# Binder Variants Against a GAF Domain Protein from Oxalobacteraceae

The target is a GAF domain-containing protein from Oxalobacteraceae; the binder is a 65-residue miniprotein.

Target sequence: MNQNLMLSQSLYEMRPEEASILSSAIAARVPFSMFSVLAVDWEKHLVRRMFSTDVVNYPVGGEKKLMDTDWAAHAIGRGEVFFASTQQSMAAAFADYSLLSSLGLKFAMNVPIRQNGKTCITLNLLREMEEFTPYDGCEVLRVFGQWFSKLNSNQNQTT

Starting binder sequence: MKKLKDFLIEIFEELYEIYGDDAIHIFRNQLKAFYRYFKEKGLSDEEIIDDFAKFKEYIKQFKKN

This is the structural model for those sequences.
């Protein structure tokens, strides 16, 4: 038996308490120093930050145009998990690398969540000490799926 | 010692239960990252490529149109 995830409009408007639960659930399995959620607006060709563990440096609601960068091409364009684990790859992937570097963030993983053949959101992890592995990417996907399944079950209870 | 194919199938089946056919796409694209990871762990192309081909054949049974 398989179970397809349905992304609802509420994921594009993700509530802070729901995102905080997701953040904690991911951290328990795949440690990070910083975590964020970006929603992809394919009509306007932009991404919007829906959640951040560092709202000072990476505020919620920040928007930027979709650009043909390495992380966006992989995670958003092709629906692939993107990894950056060297100074060169981090600098090439992220326009704000100088800020990331000043925060000590050396390793990145961007995990796409897809619906209907398109990336709808990305789950973005950064940390100081260890590169991410493809096992970590799979674990993030597993945890997100479980979190989203619980979210849908609770929303289907109207009373 | 678990073969790479069996390891990949184990992870894939968990994700397929959650994501359905989107897991097939995700995993095909993830195979590049797994290839690099296993090469860094010292596996030869012979140890990786054959098991990856068997894994790709295995997941064909899950494709629903």
């Amino acid at each position: 038996m398989n179970q397809n995830l349905m992304l609802s409009q509420s994921l594009y408007e993700m509530r802070p308490e729901e995102a905080s639960i997701l953040s904690s659930a991911i951290a328990a399995r795949v440690p990070f120093s910083m975590f964020s959620v970006l929603a992809v607006d394919w009509e306007k060709h932009l991404v919007r930050r829906m959640f951040s563990t560092d709202v000072v440096n990476y505020p919620v609601g920040g928007e930027k145009k979709l650009m043909d960068t390495d992380w966006a091409a992989h995670a958003i364009g092709r629906g692939e998990v993107f990894f950056a684990s060297t100074q060169q790859s981090m600098a090439a992937a992220f326009a704000d690398y100088s800020l990331l570097s000043s925060l000590g963030l050396k390793f990145a993983m961007n995990v796409p969540i897809r619906q209907n053949g398109k990336t709808c959101i990305t789950l973005n992890l950064l940390r100081e000490m260890e590169e991410f592995t493809p096992y970590d990417g799979c674990e993030v996907l597993r945890v997100f799926g479980q979190w989203f399944s619980k979210l849908n079950s609770n929303q289907n209870q109207t009373t | 010692m678990k073969k790479l194919k069996d390891f990949l199938i184990e992870i894939f089946e968990e994700l397929y239960e959650i994501y359905g056919d989107d897991a097939i796409h995700i995993f095909r694209n993830q195979l590049k990252a797994f290839y690099r990871y296993f090469k860094e762990k010292g596996l030869s192309d012979e140890e990786i490529i054959d098991d990856f081909a068997k894994f790709k054949e295995y997941i064909k049974q899950f494709k629903k149109n």

Binding effects in this document are computed predictions, and the structures are computed models; nothing here was measured.

The modelled site centered on a target helix carrying Y135, C138, L141, R142 and G145. Beside it lay P134, the strand residues F83 and R114, and the loop residues E80 and V81. Two binder helices covered this surface. From helix 1, F7, I11, L15, I18 and Y19 supplied mostly greasy contacts, while E14 lay against the target's positively charged R142. From helix 2, D22 and H25 lay near R114, I26 and F27 reached L141 and C138, and A33, F34 and Y37 covered the area around P134 and Y135. Each variant below was compared with the template, meaning the best design up to that point.

1. The first variant combined Y19E/D22N. Binder Y19, late in helix 1, lay against target L5, L141 and F144 and hydrogen-bonded to the backbone of L141 and G145. D22, at the start of helix 2, rested on R114. The pair was disfavored by the calculation, so the template was kept. E19 retained only a faint contact with G145, N22 had no lasting contact, and the binder shifted on the surface. A likely reason is that a charged, non-aromatic side chain at 19 suited the greasy patch poorly, though the share due to D22N is unknown.

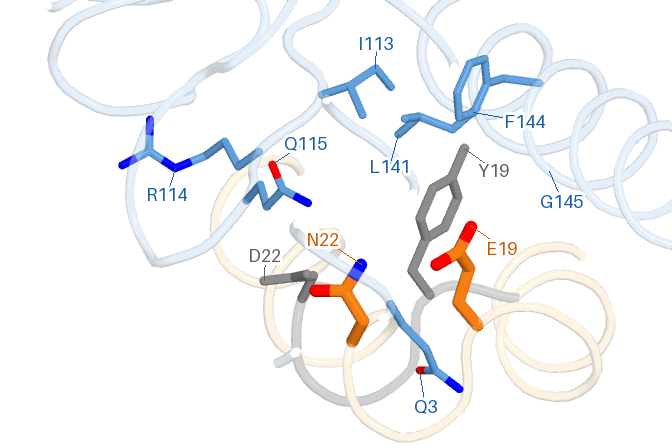
Y19E and D22N near target residues Q3, I113, R114, Q115, L141, F144 and G145, with the old side chains gray, the new ones orange and the target's residues blue. Throughout, dashed lines are the polar contacts of just the one model drawn; the text follows the consensus of the predictions, so the two can differ.

2. Next came E17V/I18G, both in helix 1. E17 had no lasting target contact; I18 rested on target G145. Computed binding stayed about level, and the template did not change. V17 still touched nothing steadily, and G18 only grazed F148, S149 and N152. The binder shifted: F7 gained C138 and E10 formed a salt bridge with R142, while Y19 lost both backbone hydrogen bonds. These gains may have offset the losses, but the two mutations cannot be separated.

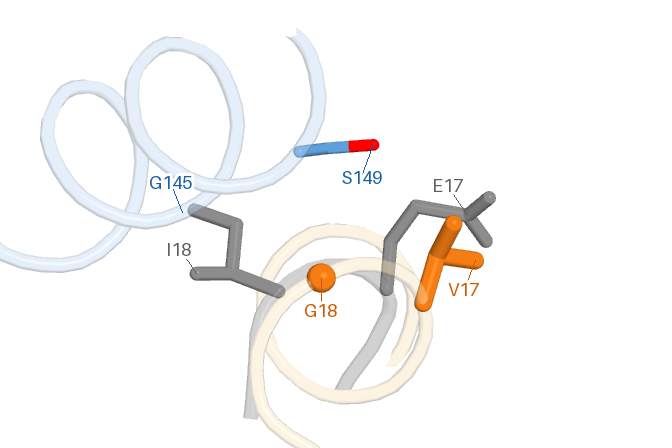
E17V and I18G, with the old binder laid onto the new pose and target residues G145 and S149 drawn.

3. Y19H then tested position 19 alone, replacing the tyrosine that lay on L5, L141 and F144 and bonded to the backbone of L141 and G145. By the model, this variant was less likely to bind, and Y19 stayed in the template. H19 made only light contact with L141 and F144, and both backbone hydrogen bonds were gone. Histidine is aromatic too, but it is smaller and more polar, which probably left this pocket less well filled.

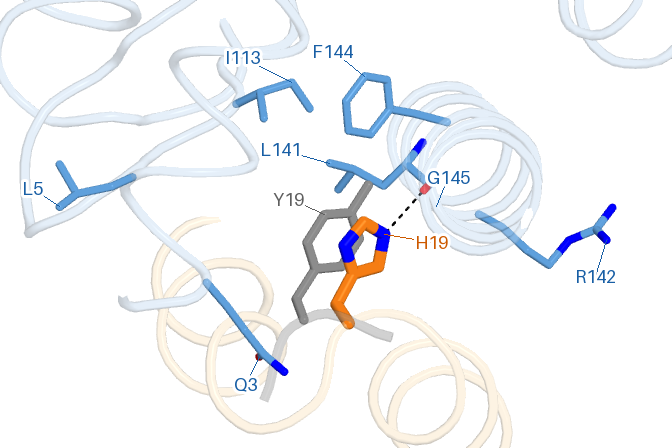
Y19H near target residues Q3, L5, I113, L141, R142, F144 and G145.

4. Y16R/A33L paired a helix 1 residue that had no steady target contact with a small helix 2 residue resting on target F83 and P134. The variant ranked lower than the template, which was carried on unchanged. R16 still found no lasting partner, while L33 kept F83 and P134 and added V81. The extra contact at 33 did not bring a better prediction, and the contacts do not explain the drop.

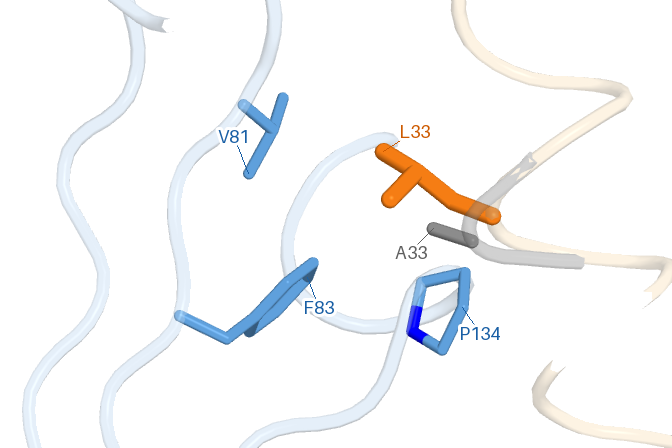
A33L near target residues V81, F83 and P134.

5. I11N/Y37S changed both helices. I11 rested on target C138, and Y37 covered T133, P134 and Y135. Computed binding went down sharply, and the template remained in place. The model no longer gave a trustworthy placement for the binder, so no new contacts can be read. Losing a greasy side chain and a large aromatic one together probably weakened the site's nonpolar cover, but the damage cannot be divided between them.

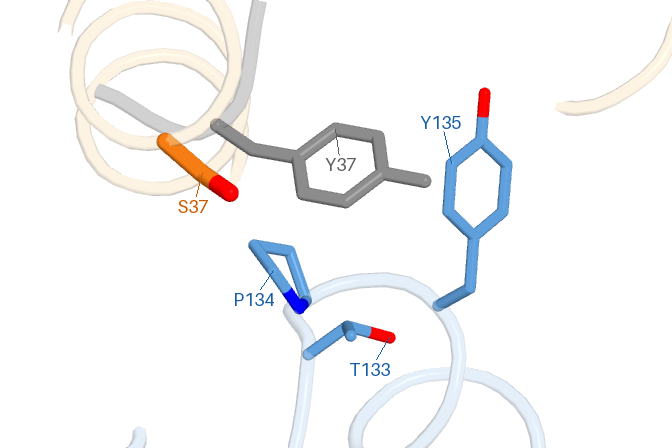
Y37S near target residues T133, P134 and Y135.

6. F34I/F38L replaced two aromatic residues of helix 2. F34 lay on target P134, Y135 and C138, whereas F38 only brushed Y135. The calculation disfavored the change, and both phenylalanines were retained. I34 kept P134 and Y135 but lost C138, and L38 touched Y135 as lightly as before. Nearby, F27 also let go of C138, although Q30 picked it up. The smaller, non-aromatic residue at 34 may have covered the surface less fully, with the part played by F38L left open.

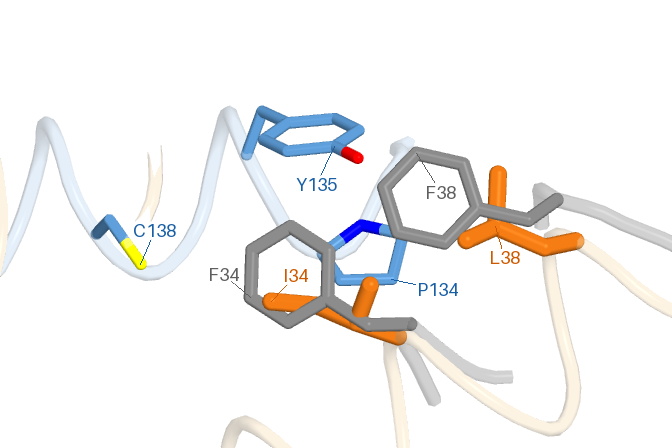
F34I and F38L near target residues P134, Y135 and C138.

7. A33L was now tried by itself, again replacing the alanine beside F83 and P134. The model put it roughly level with the template, so A33 was kept. L33 held the same two target residues, while F27 lost C138. The larger greasy side chain was evidently tolerated in the model. This makes Y16R the likelier source of the earlier pair's drop, provided the two mutations acted independently.

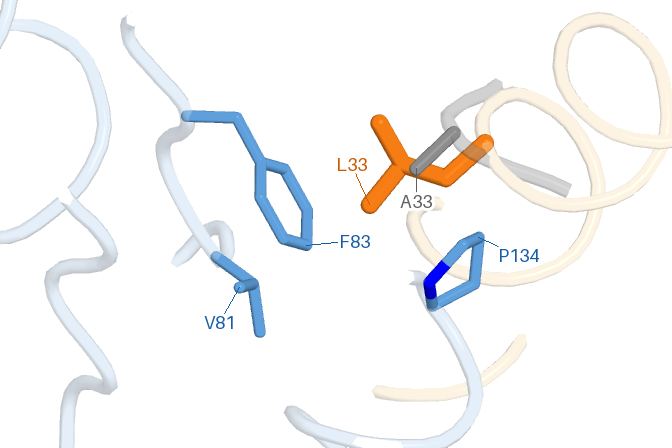
A33L as a single mutation, with target residues V81, F83 and P134 drawn.

8. Y16F/F34I joined a residue without steady target contact to the F34 that covered P134, Y135 and C138. This variant ranked far lower, and the template stood. F16 still had no lasting contact, and I34 kept only P134. Some contacts appeared elsewhere, including a salt bridge between binder K41 and target E131, but L15 lost R142 and H25 lost its hydrogen bond to the backbone of R78. Reduced aromatic cover at 34 is again a plausible contributor, though Y16F may have added to the loss.

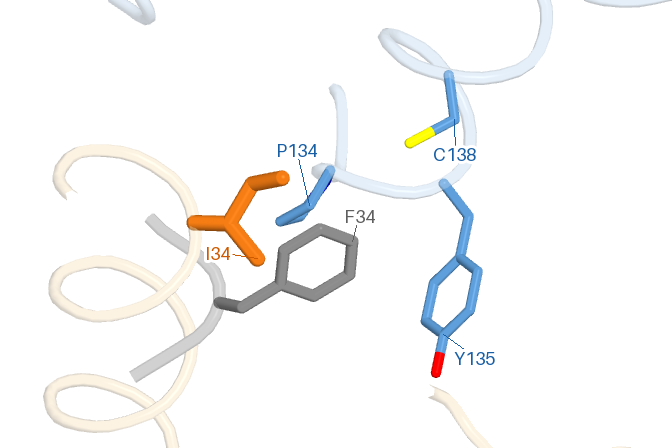
F34I near target residues P134, Y135 and C138.

9. F7I/F38Y altered one residue near the start of helix 1 and one late in helix 2. F7 rested on target Y135, which F38 only brushed. The variant was less likely to bind, by the model, and was not carried forward. I7 lost its steady contact, while Y38 settled against P134. The binder shifted, giving Q30 hydrogen bonds to the backbone of G79 and V81 but costing L15 its hold on L141 and R142. Those helix 1 losses may have outweighed the gains; neither mutation can be blamed alone.

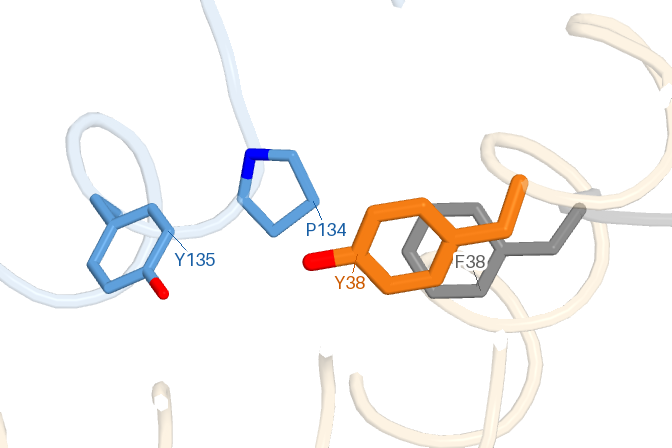
F38Y, with the old binder laid onto the new pose and target residues P134 and Y135 drawn.

10. E14I removed a negative charge from the middle of helix 1, where E14 lay against the target's R142. Computed binding went down, leaving E14 in the template. I14 still touched R142, and F7 gained C138, but Y19 lost its hydrogen bond to the backbone of L141. The likely reason is charge: isoleucine can touch an arginine but cannot balance its positive charge as glutamate can.

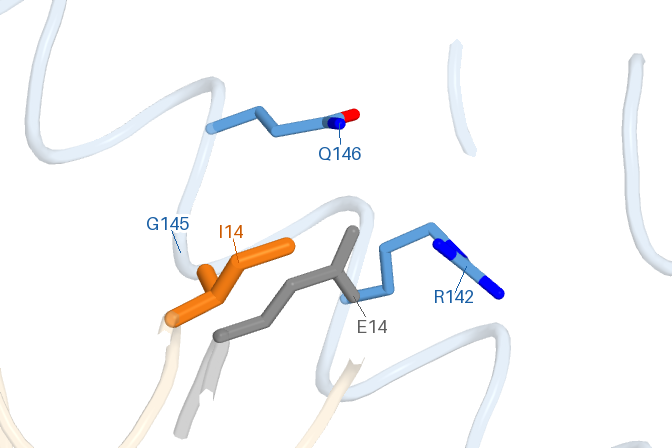
E14I, with the old binder laid onto the new pose and target residues R142, G145 and Q146 drawn.

11. F7Y kept an aromatic ring at position 7 and added a hydroxyl group. The original phenylalanine rested on target Y135. This variant was favored by the calculation and became the new template. Y7 showed no steady contact of its own, while I26 gained R114 and Y19 lost F144. These contacts do not clearly explain the improvement.

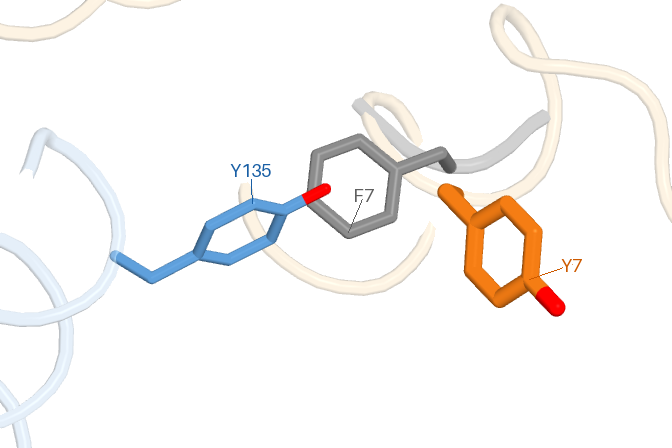
F7Y near target residue Y135.

12. With Y7 now in place, A33Q put a longer polar side chain where alanine rested on F83 and P134. Predicted binding barely changed, and A33 stayed. Q33 held the same two residues. Y7 gained Y135, C138 and a hydrogen bond to E139, while I11 lost Y135 and L15 lost C138. Together with the single A33L variant, this suggests that the position accepts different sizes and polarities without a clear benefit.

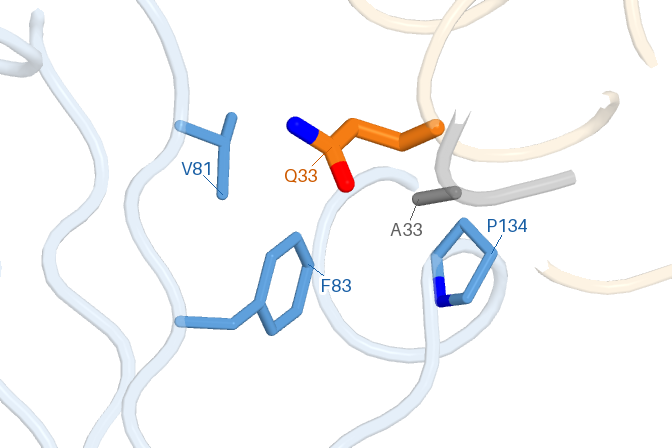
A33Q near target residues V81, F83 and P134.

13. I26A trimmed a helix 2 residue that lay on target R114 and L141. The variant ranked lower, and I26 was kept. A26 barely reached L141 and lost R114, and the neighboring D22 lost its salt bridge with R114. Y7 and F38 both gained Y135, but this did not rescue the prediction. Alanine was probably too small to fill the space left by isoleucine.

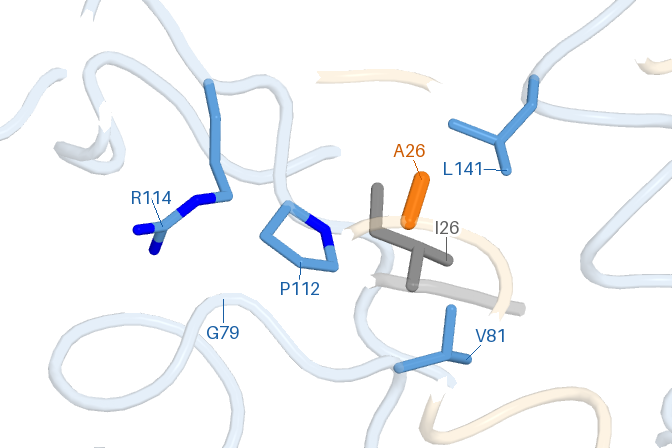
I26A near target residues G79, V81, P112, R114 and L141.

14. N29S shortened a polar side chain in helix 2 that rested on target E80. The model saw little difference, and the template kept N29. S29 remained against E80, with no other notable change in contacts. A small polar residue seems to be enough here.

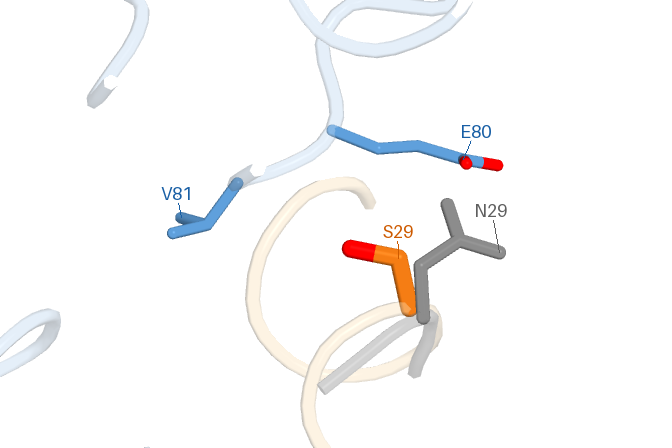
N29S near target residues E80 and V81.

15. I26M returned to the residue on R114 and L141, this time with a longer, more flexible greasy side chain. The calculation disfavored it, so I26 remained. M26 kept L141 but exchanged R114 for I113. L15 lost C138, and Q30 lost its hydrogen bond to the backbone of P134. Greasiness alone was not sufficient; the shape of isoleucine probably suited this spot better.

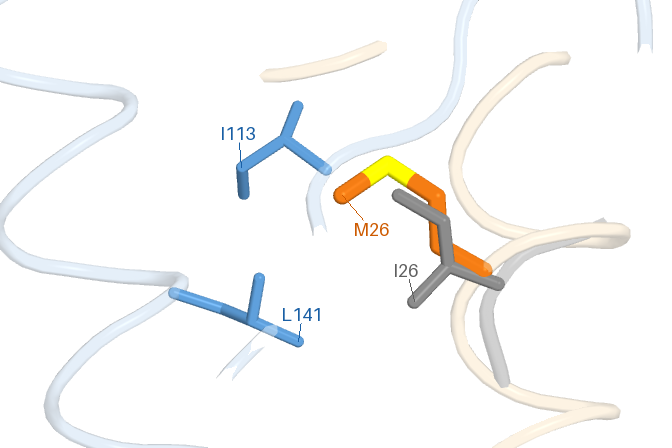
I26M, with the old binder laid onto the new pose and target residues I113 and L141 drawn.

16. L15F/F34Y changed a greasy contact in each helix. L15 lay on C138, L141 and R142; F34 lay on P134, Y135 and C138. The pair was less likely to bind, by the model, and the template was unchanged. F15 moved to G145, and Y34 lost Y135. The binder shifted, and Y19 lost L141 and its hydrogen bond to the backbone of G145. The larger ring at 15 may have disturbed the fit, but F34Y could also have contributed.

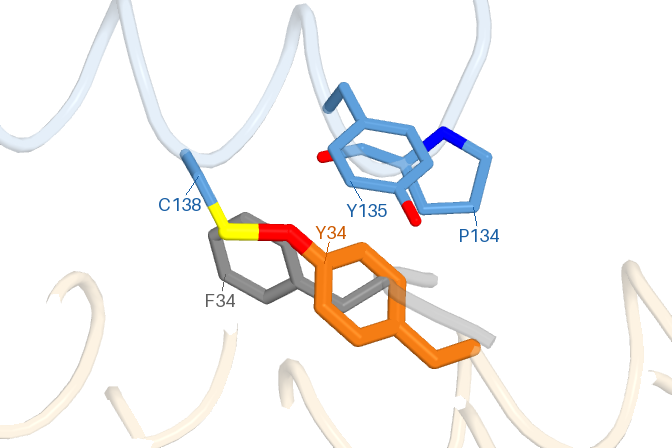
F34Y, with the old binder laid onto the new pose and target residues P134, Y135 and C138 drawn.

17. F34D tested position 34 alone, exchanging the aromatic contact with P134, Y135 and C138 for a short, negatively charged side chain. Computed binding fell steeply, and F34 was retained. The model offered no reliable placement, so D34 cannot be assigned any contacts. Putting a charge where a greasy ring had been probably removed an important part of the nonpolar cover.

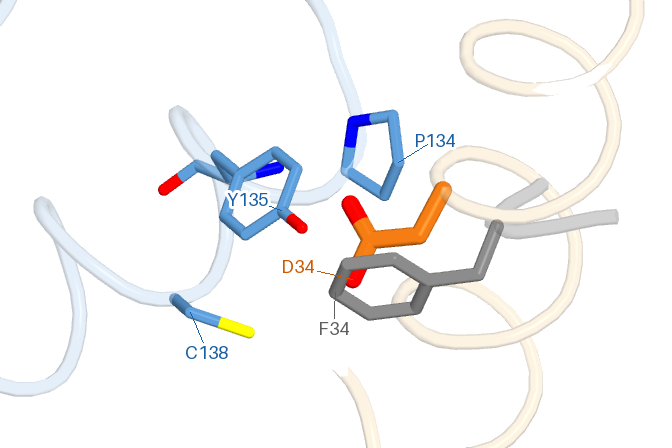
F34D, with the variant laid onto the earlier design's pose and target residues P134, Y135 and C138 drawn.

18. I11T/Q30M changed one residue in each helix. I11 rested on target Y135 and C138. Q30 lay against V81 and hydrogen-bonded to the backbone of P134. The variant ranked higher and replaced the template. T11 kept C138 and gained a hydrogen bond to R142, while M30 covered V81, P134 and G137. Y7 and F38 also gained Y135, and Y19 gained I113. A polar partner for R142 and broader greasy cover at 30 may both have helped, but the pair was never separated.

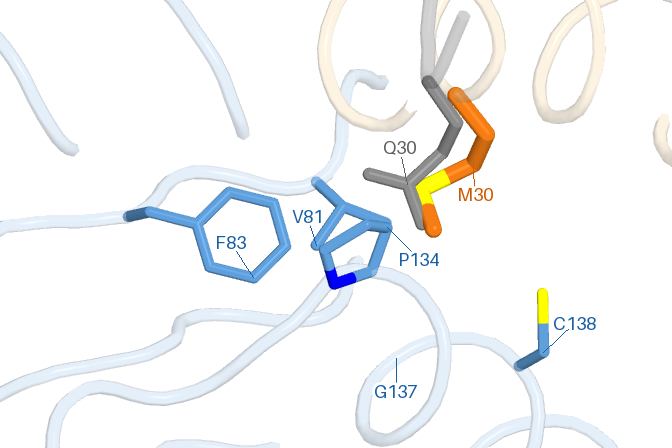
Q30M near target residues V81, F83, P134, G137 and C138.

The overall best design was this last one, which carried F7Y, I11T and Q30M and was predicted to bind better than the starting binder.

Final binder sequence: MKKLKDYLIETFEELYEIYGDDAIHIFRNMLKAFYRYFKEKGLSDEEIIDDFAKFKEYIKQFKKN

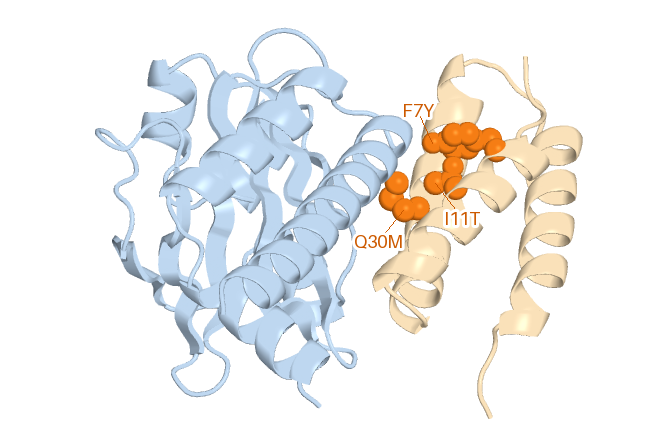
The whole final complex, with the target pale blue, the binder pale orange and the side chains that differ from the start shown as orange spheres.

What this target wants, according to the predictions, is a mostly greasy two-helix surface with polar groups at its charged edges. Y19 should stay: the single change to histidine was disfavored, as was glutamate in a pair. F34 also deserves protection. Aspartate alone was strongly disfavored, and every variant containing isoleucine or tyrosine there ranked lower, although those came with other mutations. At position 26, the predictions favor isoleucine over both smaller alanine and longer methionine.

Near the target's R142, they favor keeping the negative charge of E14. Threonine at 11 and methionine at 30 are supported only as a pair. Tyrosine at 7 was favored on its own, for reasons the contacts leave unclear. Positions 33 and 29 appear more forgiving: leucine or glutamine at 33, and serine at 29, changed little.

The predictions advise against placing a charge at 34 or giving up the tyrosine at 19. They also urge caution with Y37, since its loss was tested only alongside I11N, in a variant that fared very badly. Finally, an added contact is not a reliable sign of improvement: several variants gained contacts and still ranked lower.